# Side-chain swaps in an antibody Fv against a Parabacteroides nucleotidyltransferase domain protein

The starting design was an antibody Fv that could not be placed with confidence on its target, a nucleotidyltransferase domain protein from Parabacteroides. All structures and binding effects described here were computed, and none was measured.

Target sequence, possibly a single domain of the protein: MRTKEECTKLINSYKQKLQQEYGIRSLRILGSMARNEQTENSDVDICIEAEPTGLIRFAGLKRFFEELLGCSVDLVRFNDNMDSFFKKQIEKDGFFVF

Starting design: VH: EVKLEESGGGLVQPGGSMKLSCAASGFTFSSYFMDWVRQSPEKGLEWVAEIGVKGNNYAIHYAESVKGRFTVSRDDSKSSVYLQMNSLRAEDTGIYYCSGAGRQYWGQGTLVTVSA VL: QVVLTQSPGIMSASPGEKVTITCSASSSVEFFYWFQQKPGTSPKLWIYSASLLKSGVPARFRGSGSGTSYSLTISRMEAEDAATYYCQQASFGTSTFGGGTKLEIK

Modelled complex:
């Protein structure tokens, strides 16, 4: 099982590409991994702030992280229109990678 | 210790069929994508197929050279990945490896020879 | 499909000599890897993310490049570095390898 530290290292090895090609402004790990509570069957939960991308770009971004980490990734985009409770949970519990 | 072990290779005639297996241990198999890669003296290493996990609906991709002839599958309860090869051709001859966890783990390979 | 062209196909180097192996891609790639393979063994992941050394890889190895042009450099050749090196790219679920570079010790 990959740790939060391993995922952070892998993601940051592509930080410039993620920022420049995908328009990502910030990236957080969420959920059990952010709390160091991940199990062997846990998905990696990632939340991004990014320029709006078409449906194809967002789908490609999920696949990008899955290839990078070699496992299933749940990807959500942080935005002003999201549920305020969910937004607060992300702001409280999210672990910034960059 | 992580271990991947391929089996099922051997001699087969052109047009024939063969099924390869790869048994995994020492890591959480169900969490990681798995790949088949083959190797021959003429072509070197050649990626063949990838199969995902439950979280991405077991998404499958094939190299163009095998699409329509090969079928990759996995059984998470047995920690195993499989490659069903049909309509085999001489150019399919090679050593077939399974690989996983972001290219970190490789088996020893199993030899497939397609010859008249 | 992205074609990776490795150069040279075969080369020899003396101990202590600097070695550079190149890999060029027909179009930009998402992920880039190098593998080392010795006769009778499986490939080993050597360099990932174009430039990060896998654990246990000697510090004399360096990976570099972006876009369509990548290289593997050994600052000072050692006898144990004699092997075949393969580059690999992956993009959106598909992947290709380069043709390999056989590196021999003089």
């Amino acid at each position: 099982m990959r740790t939060k530290e391993e995922c952070t290292k892998l993601i940051n090895s592509y930080k410039q590409k993620l920022q420049q090609e995908y328009g990502i402004r910030s990236l957080r790990i969420l959920g059990s991994m952010a709390r160091n509570e991940q199990t062997e069957n846990s998905d990696v939960d990632i939340c991004i702030e990014a320029e709006p991308t078409g449906l194809i770009r967002f789908a490609g971004l999920k696949r990008f992280f899955e290839e990078l980490l070699g496992c299933s990734v749940d990807l959500v985009r942080f935005n002003d229109n999201m549920d305020s409770f969910f937004k607060k949970q992300i702001e409280k519990d999210g672990f910034f990678v960059f | 210790e992580v271990k991947l072990e391929e089996s099922g290779g051997g001699l087969v005639q052109p047009g024939g069929s063969m099924k390869l297996s790869c048994a995994a241990s020492g890591f959480t198999f169900s969490s990681y994508f798995m790949d088949w890669v083959r190797q021959s003296p003429e072509k070197g290493l050649e990626w063949v197929a990838e199969i995902g996990v439950k979280g991405n609906n077991y998404a499958i991709h094939y190299a163009e050279s095998v699409k329509g002839r090969f079928t990759v599958s996995r059984d998470d309860s047995k920690s195993s990945v499989y490659l069903q090869m049909n309509s085999l051709r001489a150019e399919d001859t090679g050593i077939y490896y399974c690989s996983g966890a972001g290219r970190q783990y490789w088996g020893q390979g199993t030899l497939v020879t397609v010859s008249a | 499909q992205v074609v990776l062209t490795q150069s040279p196909g075969i080369m020899s180097a003396s101990p202590g000599e600097k070695v550079t192996i190149t890999c060029s891609a027909s179009s930009s790639v998402e992920f880039f890897y190098w593998f080392q393979q010795k006769p009778g063994t499986s490939p080993k992941l050597w360099i990932y993310s174009a430039s990060l050394l896998k654990s246990g890889v000697p510090a004399r190895f360096r990976g570099s490049g972006s876009g369509t042009s990548y290289s593997l450099t050994i600052s000072r050749m050692e006898a144990e570095d004699a092997a075949t090196y393969y580059c690999q790219q992956a993009s959106f679920g598909t992947s290709t390898f380069g043709g390999g570079t056989k590196l021999e010790i003089k």

Binder residues are marked HC (heavy chain) or LC (light chain) and numbered sequentially along each chain; unmarked residues belong to the target. Each step was made on the best design so far.

## Step 1: HC glycine 55 to alanine and LC tyrosine 48 to tryptophan

Modelled binding moved downward from the starting design after these swaps. Both added bulk, in CDR-H2 and the LC framework respectively, but neither design had a reliable pose, so contacts could not explain the decline.

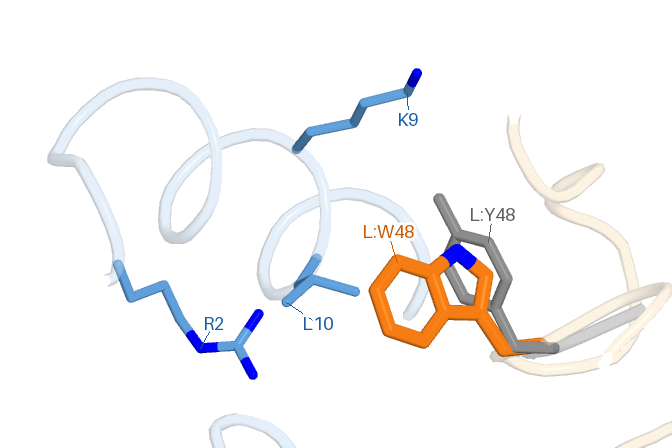
LC tyrosine 48 to tryptophan near Arg2, Lys9 and Leu10, with the old side chain gray, the new one orange and target residues blue. These views use one predicted model apiece and draw its polar contacts as dashes; some don't hold up in repeat predictions, and the text doesn't count them.

## Step 2: HC glycine 102 to proline

This swap was predicted to make a better binder than the start, and it was kept. The Fv now took up a defined pose, with the CDR-H3 proline resting against Gly70. Proline restricts a backbone that glycine leaves flexible, so it may have steadied the loop.

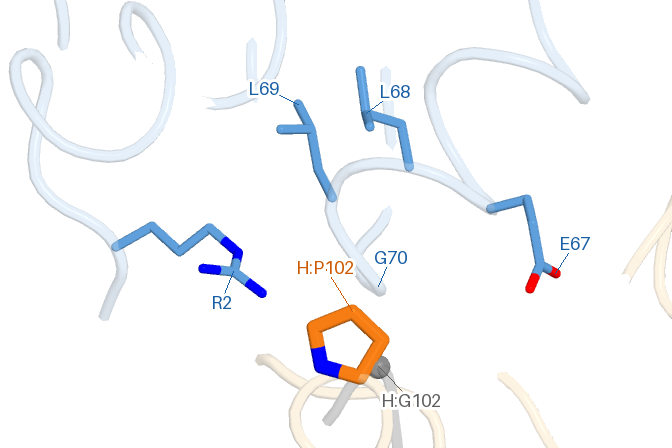
HC glycine 102 to proline, with target Arg2, Glu67, Leu68, Leu69 and Gly70.

## Step 3: HC glycine 52 to arginine

The predicted outcome was a large gain of affinity, and the arginine was carried forward. Glycine at this CDR-H2 position had made no lasting contact, whereas arginine formed salt bridges with Glu66 and Glu67. Its long, positive side chain appeared well suited to these adjacent acids on a target helix.

Hydrogen bonds also appeared from HC Asn56 to Glu66, from the HC Ala101 backbone to Arg2 and from the LC Gly93 backbone to Glu67. One between the HC Gly55 backbone and Ser72 was lost.

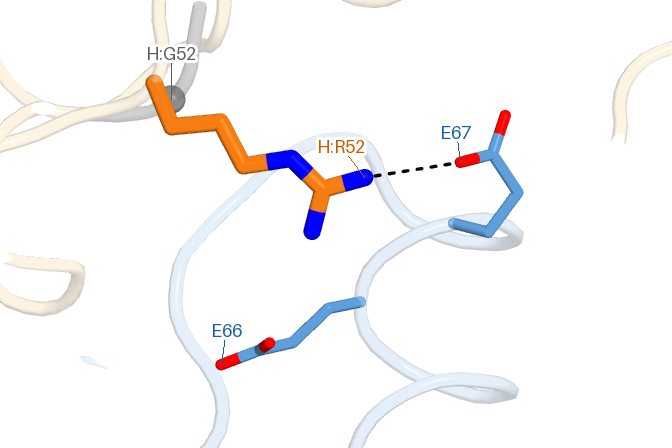
HC glycine 52 to arginine, with target Glu66 and Glu67.

## Step 4: HC alanine 101 to isoleucine and LC phenylalanine 31 to tyrosine

Computed binding fell far below that of the best design so far. The HC Ala101 backbone had bonded to Arg2, and LC Phe31 in CDR-L1 had nestled among Tyr14, Phe64, Glu67 and Leu68. The variant had no dependable pose. A hydroxyl may have been costly in that largely nonpolar patch, or the branched isoleucine may have disturbed CDR-H3.

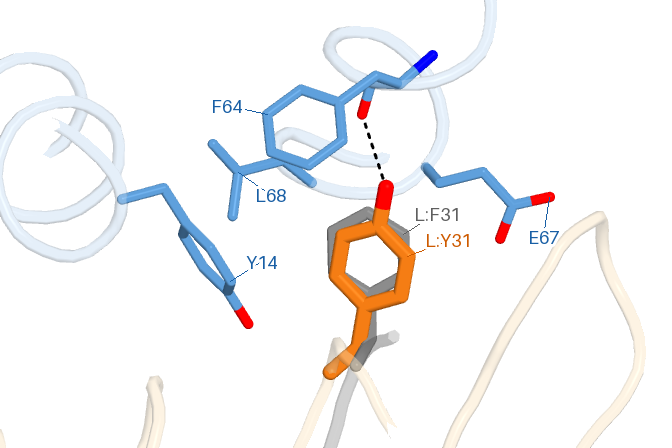
LC phenylalanine 31 to tyrosine, with target Tyr14, Phe64, Glu67 and Leu68.

## Step 5: LC glycine 93 to threonine

This swap was predicted to leave a much poorer binder. The glycine backbone in CDR-L3 had hydrogen-bonded to Glu67, while threonine held no consistent contact. The loop plausibly needed glycine's small size or backbone freedom to approach the acid.

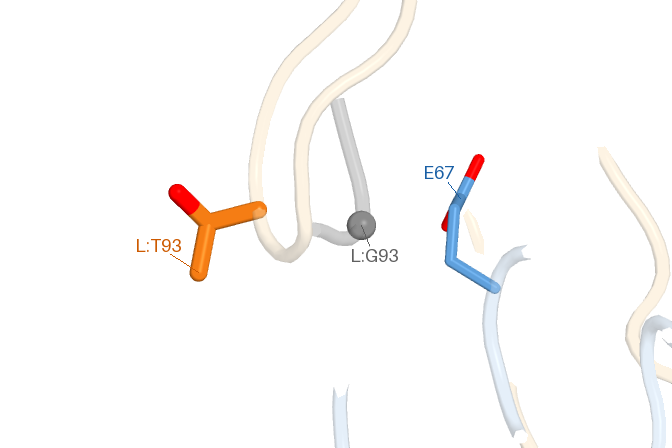
LC glycine 93 to threonine, with target Glu67.

## Step 6: HC phenylalanine 33 to glutamine and LC tyrosine 48 to isoleucine

For this pair, the prediction was a loss of affinity. HC Phe33 in CDR-H1 had lain against Glu66, Gly70 and Cys71, with a main-chain hydrogen bond to the Gly70 backbone; glutamine only grazed Glu67 and Gly70. Neighbouring HC Tyr32 shifted from Arg2 to Gly70. LC Ile48 still met Leu10, as tyrosine had, which pointed toward the HC swap without isolating it.

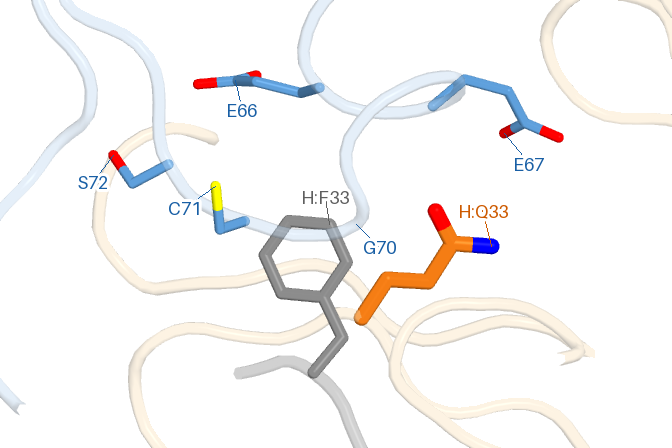
HC phenylalanine 33 to glutamine, with target Glu66, Glu67, Gly70, Cys71 and Ser72.

## Step 7: HC tyrosine 32 to arginine and HC phenylalanine 33 to asparagine

Modelled binding dropped steeply after these swaps. HC Tyr32 had covered Met1 and Arg2 and bonded to the Arg2 backbone, while HC Phe33 had held the region around Gly70. Without both rings, the Fv could not be reliably placed. Positive charge introduced near Arg2 may have compounded the lost packing.

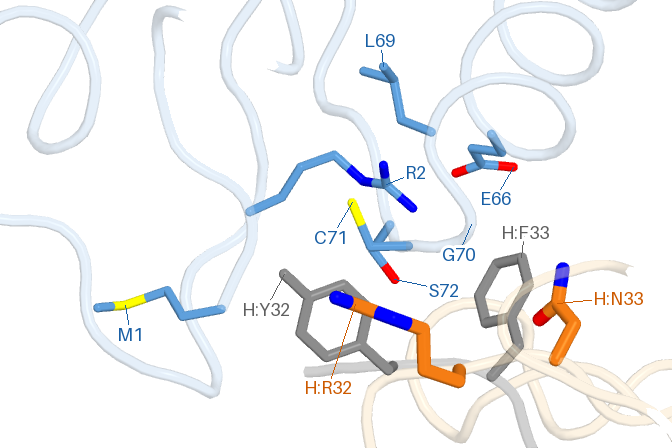
HC tyrosine 32 to arginine and HC phenylalanine 33 to asparagine, with target Met1, Arg2, Glu66, Gly70 and Cys71.

## Step 8: HC phenylalanine 33 to asparagine

Alone, this swap was also predicted to give a far poorer binder. The pose became uncertain even with HC Tyr32 present. A short polar amide apparently could not replace the broad ring against Glu66, Gly70 and Cys71.

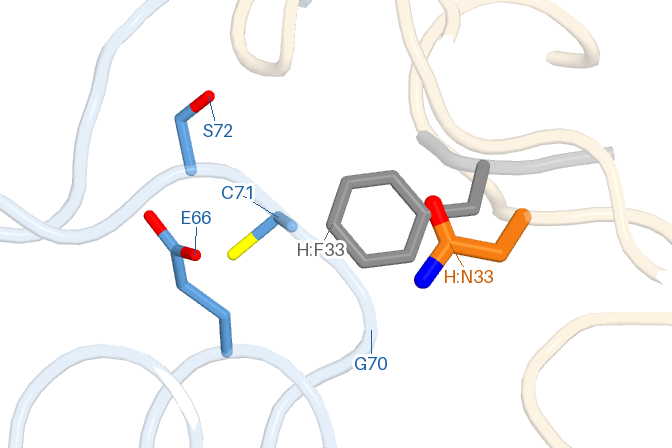
HC phenylalanine 33 to asparagine, with target Glu66, Gly70, Cys71 and Ser72.

## Step 9: HC alanine 101 to glycine and LC tyrosine 33 to proline

The computed result was a large loss of affinity. HC Ala101 had bonded to Arg2 through its backbone, LC Tyr33 had lacked a stable target contact, and the variant found no clear pose. Glycine may have loosened CDR-H3, or proline may have distorted CDR-L1; the two effects were not separated.

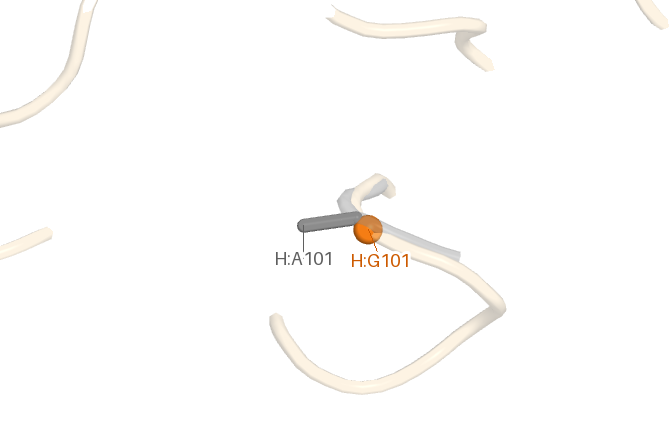
HC alanine 101 to glycine, laid onto the earlier design's pose, with no target residue close enough to draw.

## Step 10: HC tyrosine 32 to glutamine

Relative to the best design so far, predicted binding moved downward. Glutamine merely brushed Met1, Arg2 and Gly70, giving up tyrosine's packing and its bond to the Arg2 backbone. A flexible amide seemed a poor substitute for a hydroxyl held out on a rigid ring.

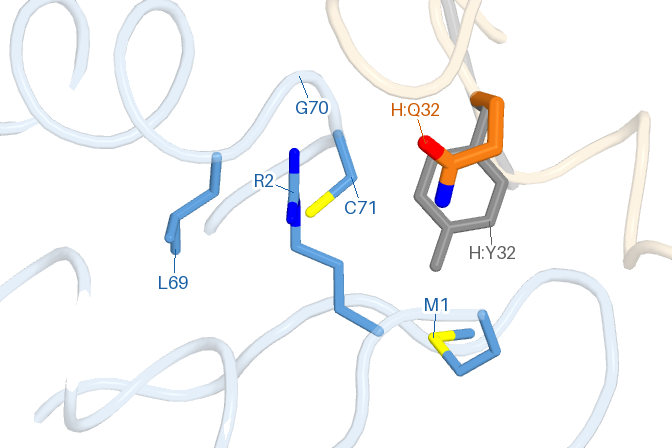
HC tyrosine 32 to glutamine, with target Met1, Arg2 and Gly70.

## Step 11: HC alanine 101 to glutamine and LC serine 49 to isoleucine

Together these swaps were predicted to leave a much weaker binder. LC Ser49 in CDR-L2 had hydrogen-bonded to Ser13 and leaned on Tyr14, and the HC Ala101 backbone had engaged Arg2. No trustworthy pose remained. Isoleucine lacks the hydroxyl and may have crowded the target helix, although it was not tested alone.

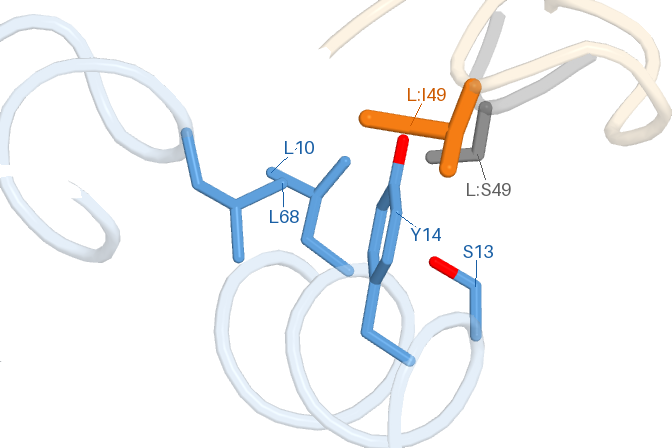
LC serine 49 to isoleucine, laid onto the earlier design's pose, with target Leu10, Ser13, Tyr14 and Leu68.

## Step 12: LC alanine 90 to glutamate

A loss of affinity was predicted for this swap. The CDR-L3 alanine had lightly touched Glu67, and glutamate put a second negative charge beside it. LC Glu30 gained a salt bridge to Arg63 but also came near Glu67. Repulsion probably outweighed the favourable changes.

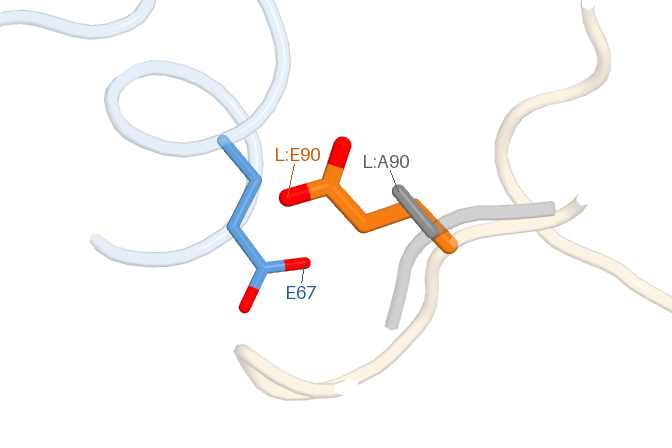
LC alanine 90 to glutamate, with target Glu67.

## Step 13: HC serine 30 to phenylalanine and HC glycine 55 to asparagine

Modelled binding moved upward, and both swaps joined HC Pro102 and HC Arg52 in the best design so far. In CDR-H1, phenylalanine traded serine's hydrogen bond to Asn41 for packing against Glu40 and Ser42, while HC Thr28 left Glu40. In CDR-H2, where glycine had skimmed Ser72, asparagine hydrogen-bonded to Ser42 and Asp43. Both engaged the same polar target loop, and neither could be given sole credit.

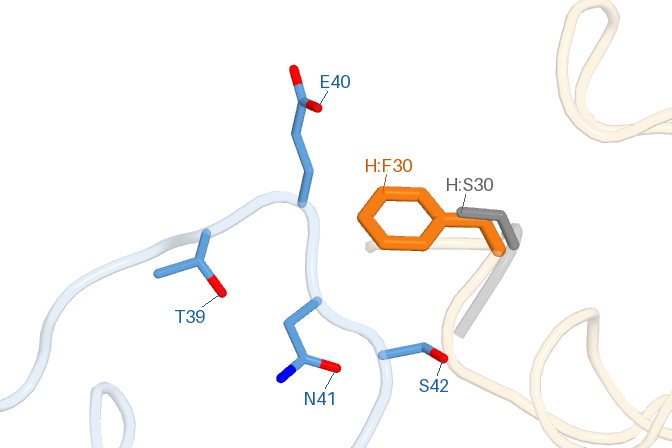
HC serine 30 to phenylalanine, with target Thr39, Glu40, Asn41 and Ser42.

## Step 14: HC serine 31 to asparagine

This swap was predicted to produce a poorer binder. The CDR-H1 serine had sat against Ser42, whereas asparagine bonded to the Glu40 backbone. The new hydrogen bond perhaps did not repay the loss of the smaller residue's close fit.

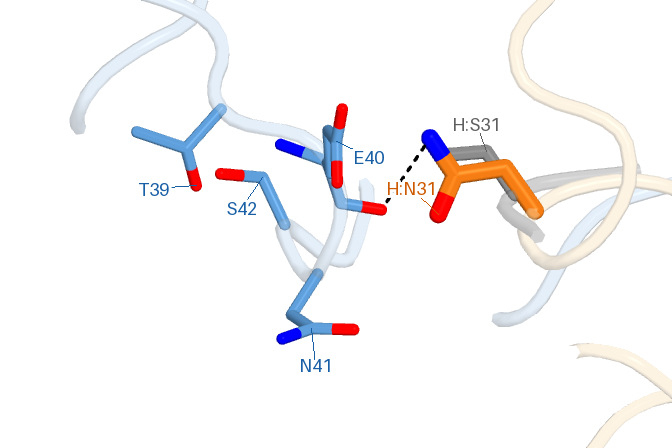
HC serine 31 to asparagine, with target Thr39, Glu40, Asn41 and Ser42.

## Step 15: LC phenylalanine 92 to threonine

The prediction was essentially no change in affinity, and phenylalanine was retained. Its ring in CDR-L3 had rested on Arg63, while threonine made only glancing contact with Glu67. LC Glu30 also lost a salt bridge to Lys17, suggesting that neither lost interaction contributed much.

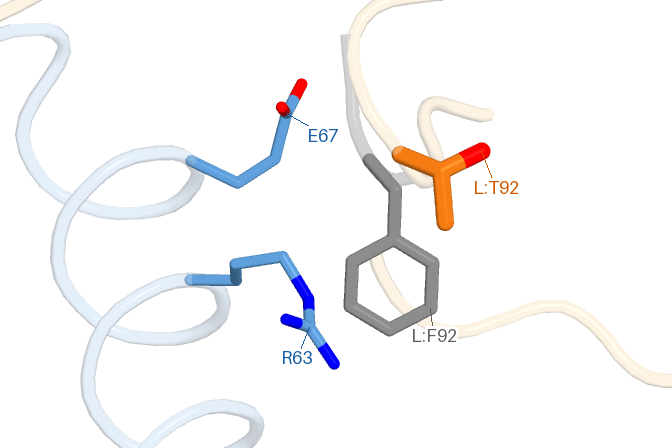
LC phenylalanine 92 to threonine, with target Arg63 and Glu67.

## Step 16: HC arginine 52 to glutamine

Computed binding moved sharply downward. Glutamine lost the salt bridges to Glu66 and Glu67 and found no steady partner, and the LC Gly93 bond to Glu67 disappeared too. Polarity alone seemed insufficient without arginine's charge and reach.

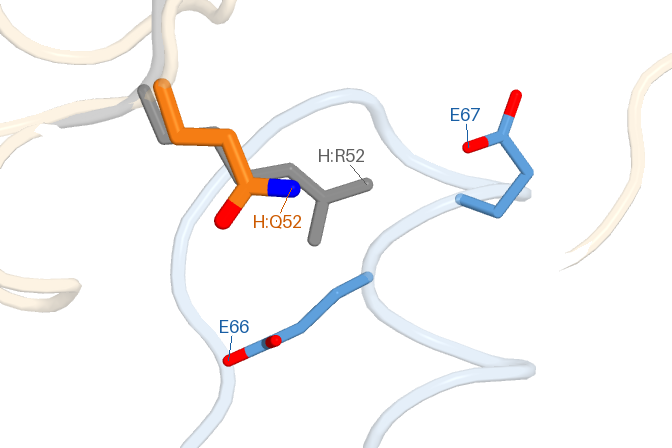
HC arginine 52 to glutamine, with target Glu66 and Glu67.

## Step 17: HC tyrosine 32 to serine and HC arginine 52 to leucine

This pair was predicted to leave a far poorer binder. Serine removed the ring that had covered Met1 and Arg2, and leucine could not pair with Glu66 or Glu67. The pose became indeterminate, consistent with the removal of two anchors.

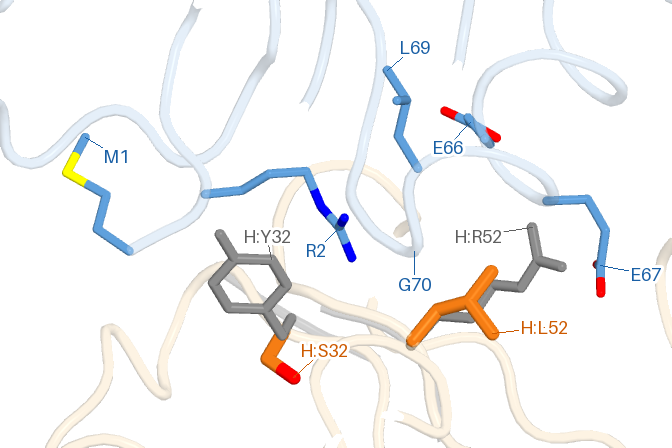
HC tyrosine 32 to serine and HC arginine 52 to leucine, laid onto the earlier design's pose, with target Met1, Arg2, Glu66 and Glu67.

## Step 18: HC alanine 101 to glutamine and LC alanine 90 to valine

The predicted outcome was a gain of affinity, and both swaps were kept. HC Gln101 gave up alanine's backbone bond to Arg2 and only brushed Arg2, Leu69 and Gly70. LC Val90, like alanine, scarcely reached Glu67. These contacts did not explain the gain.

Elsewhere, HC Ser31 gained hydrogen bonds to Arg2, HC Tyr105 bonded to the Met1 backbone, and HC Glu50 no longer lay close to the like-charged Glu67. This rearrangement may have helped, although HC Pro102 left Gly70 and HC Arg103 lost a salt bridge to Glu67. Tolerance of HC Gln101 here also cast suspicion on LC Ile49 in step 11.

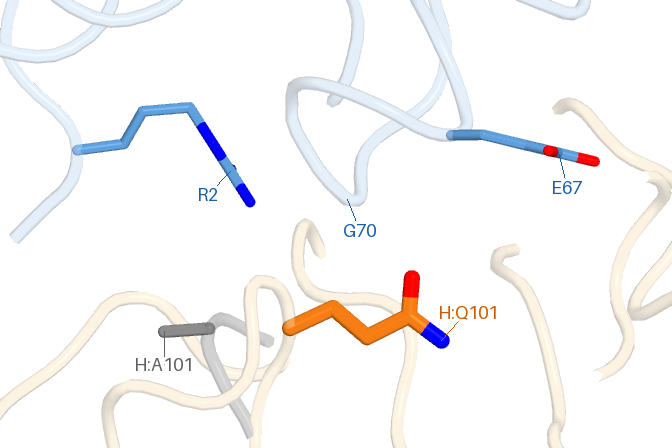
HC alanine 101 to glutamine, with target Arg2, Glu67 and Gly70.

## The resulting design

The best design overall came from step 18 and carried HC Phe30, HC Arg52, HC Asn55, HC Gln101, HC Pro102 and LC Val90. It had a confidently modelled interface and was predicted to bind far better than the start.

Final design: VH: EVKLEESGGGLVQPGGSMKLSCAASGFTFFSYFMDWVRQSPEKGLEWVAEIRVKNNNYAIHYAESVKGRFTVSRDDSKSSVYLQMNSLRAEDTGIYYCSGQPRQYWGQGTLVTVSA VL: QVVLTQSPGIMSASPGEKVTITCSASSSVEFFYWFQQKPGTSPKLWIYSASLLKSGVPARFRGSGSGTSYSLTISRMEAEDAATYYCQQVSFGTSTFGGGTKLEIK

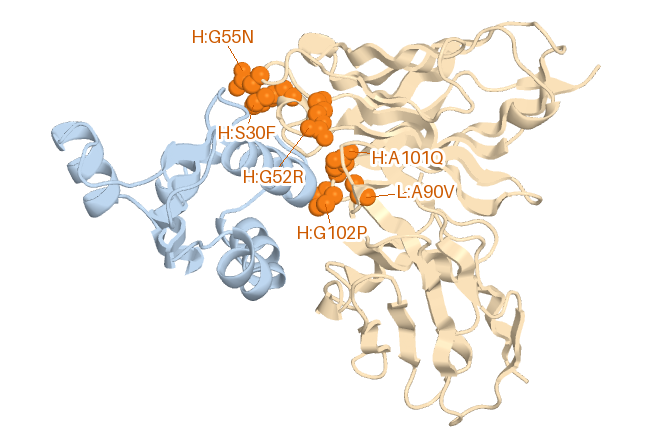
The whole final complex, with the target pale blue, the binder pale orange and side chains that differ from the start as orange spheres.

## What the target asked of a binder

The predictions favoured a long, positive side chain at HC position 52, facing Glu66 and Glu67. They also favoured aromatic rings in CDR-H1, with HC Tyr32 at the target's N-terminus and HC Phe33 around Gly70. The small HC Ser31 and LC Gly93 each fared better than the larger replacement tried.

Other preferences were less certain. HC Pro102 helped early, although its contact did not persist. HC Phe30 with HC Asn55, against the loop from Glu40 to Asp43, was favoured as a pair, as was HC Gln101 with LC Val90. Paired swaps also suggested keeping nonpolar LC Phe31 by Tyr14 and Phe64, and small, polar LC Ser49 by Ser13. LC position 92 tolerated the loss of its ring.

The predictions argued against neutralising HC Arg52, exchanging HC Tyr32 or HC Phe33 for non-aromatic polar residues, and adding negative charge beside Glu67.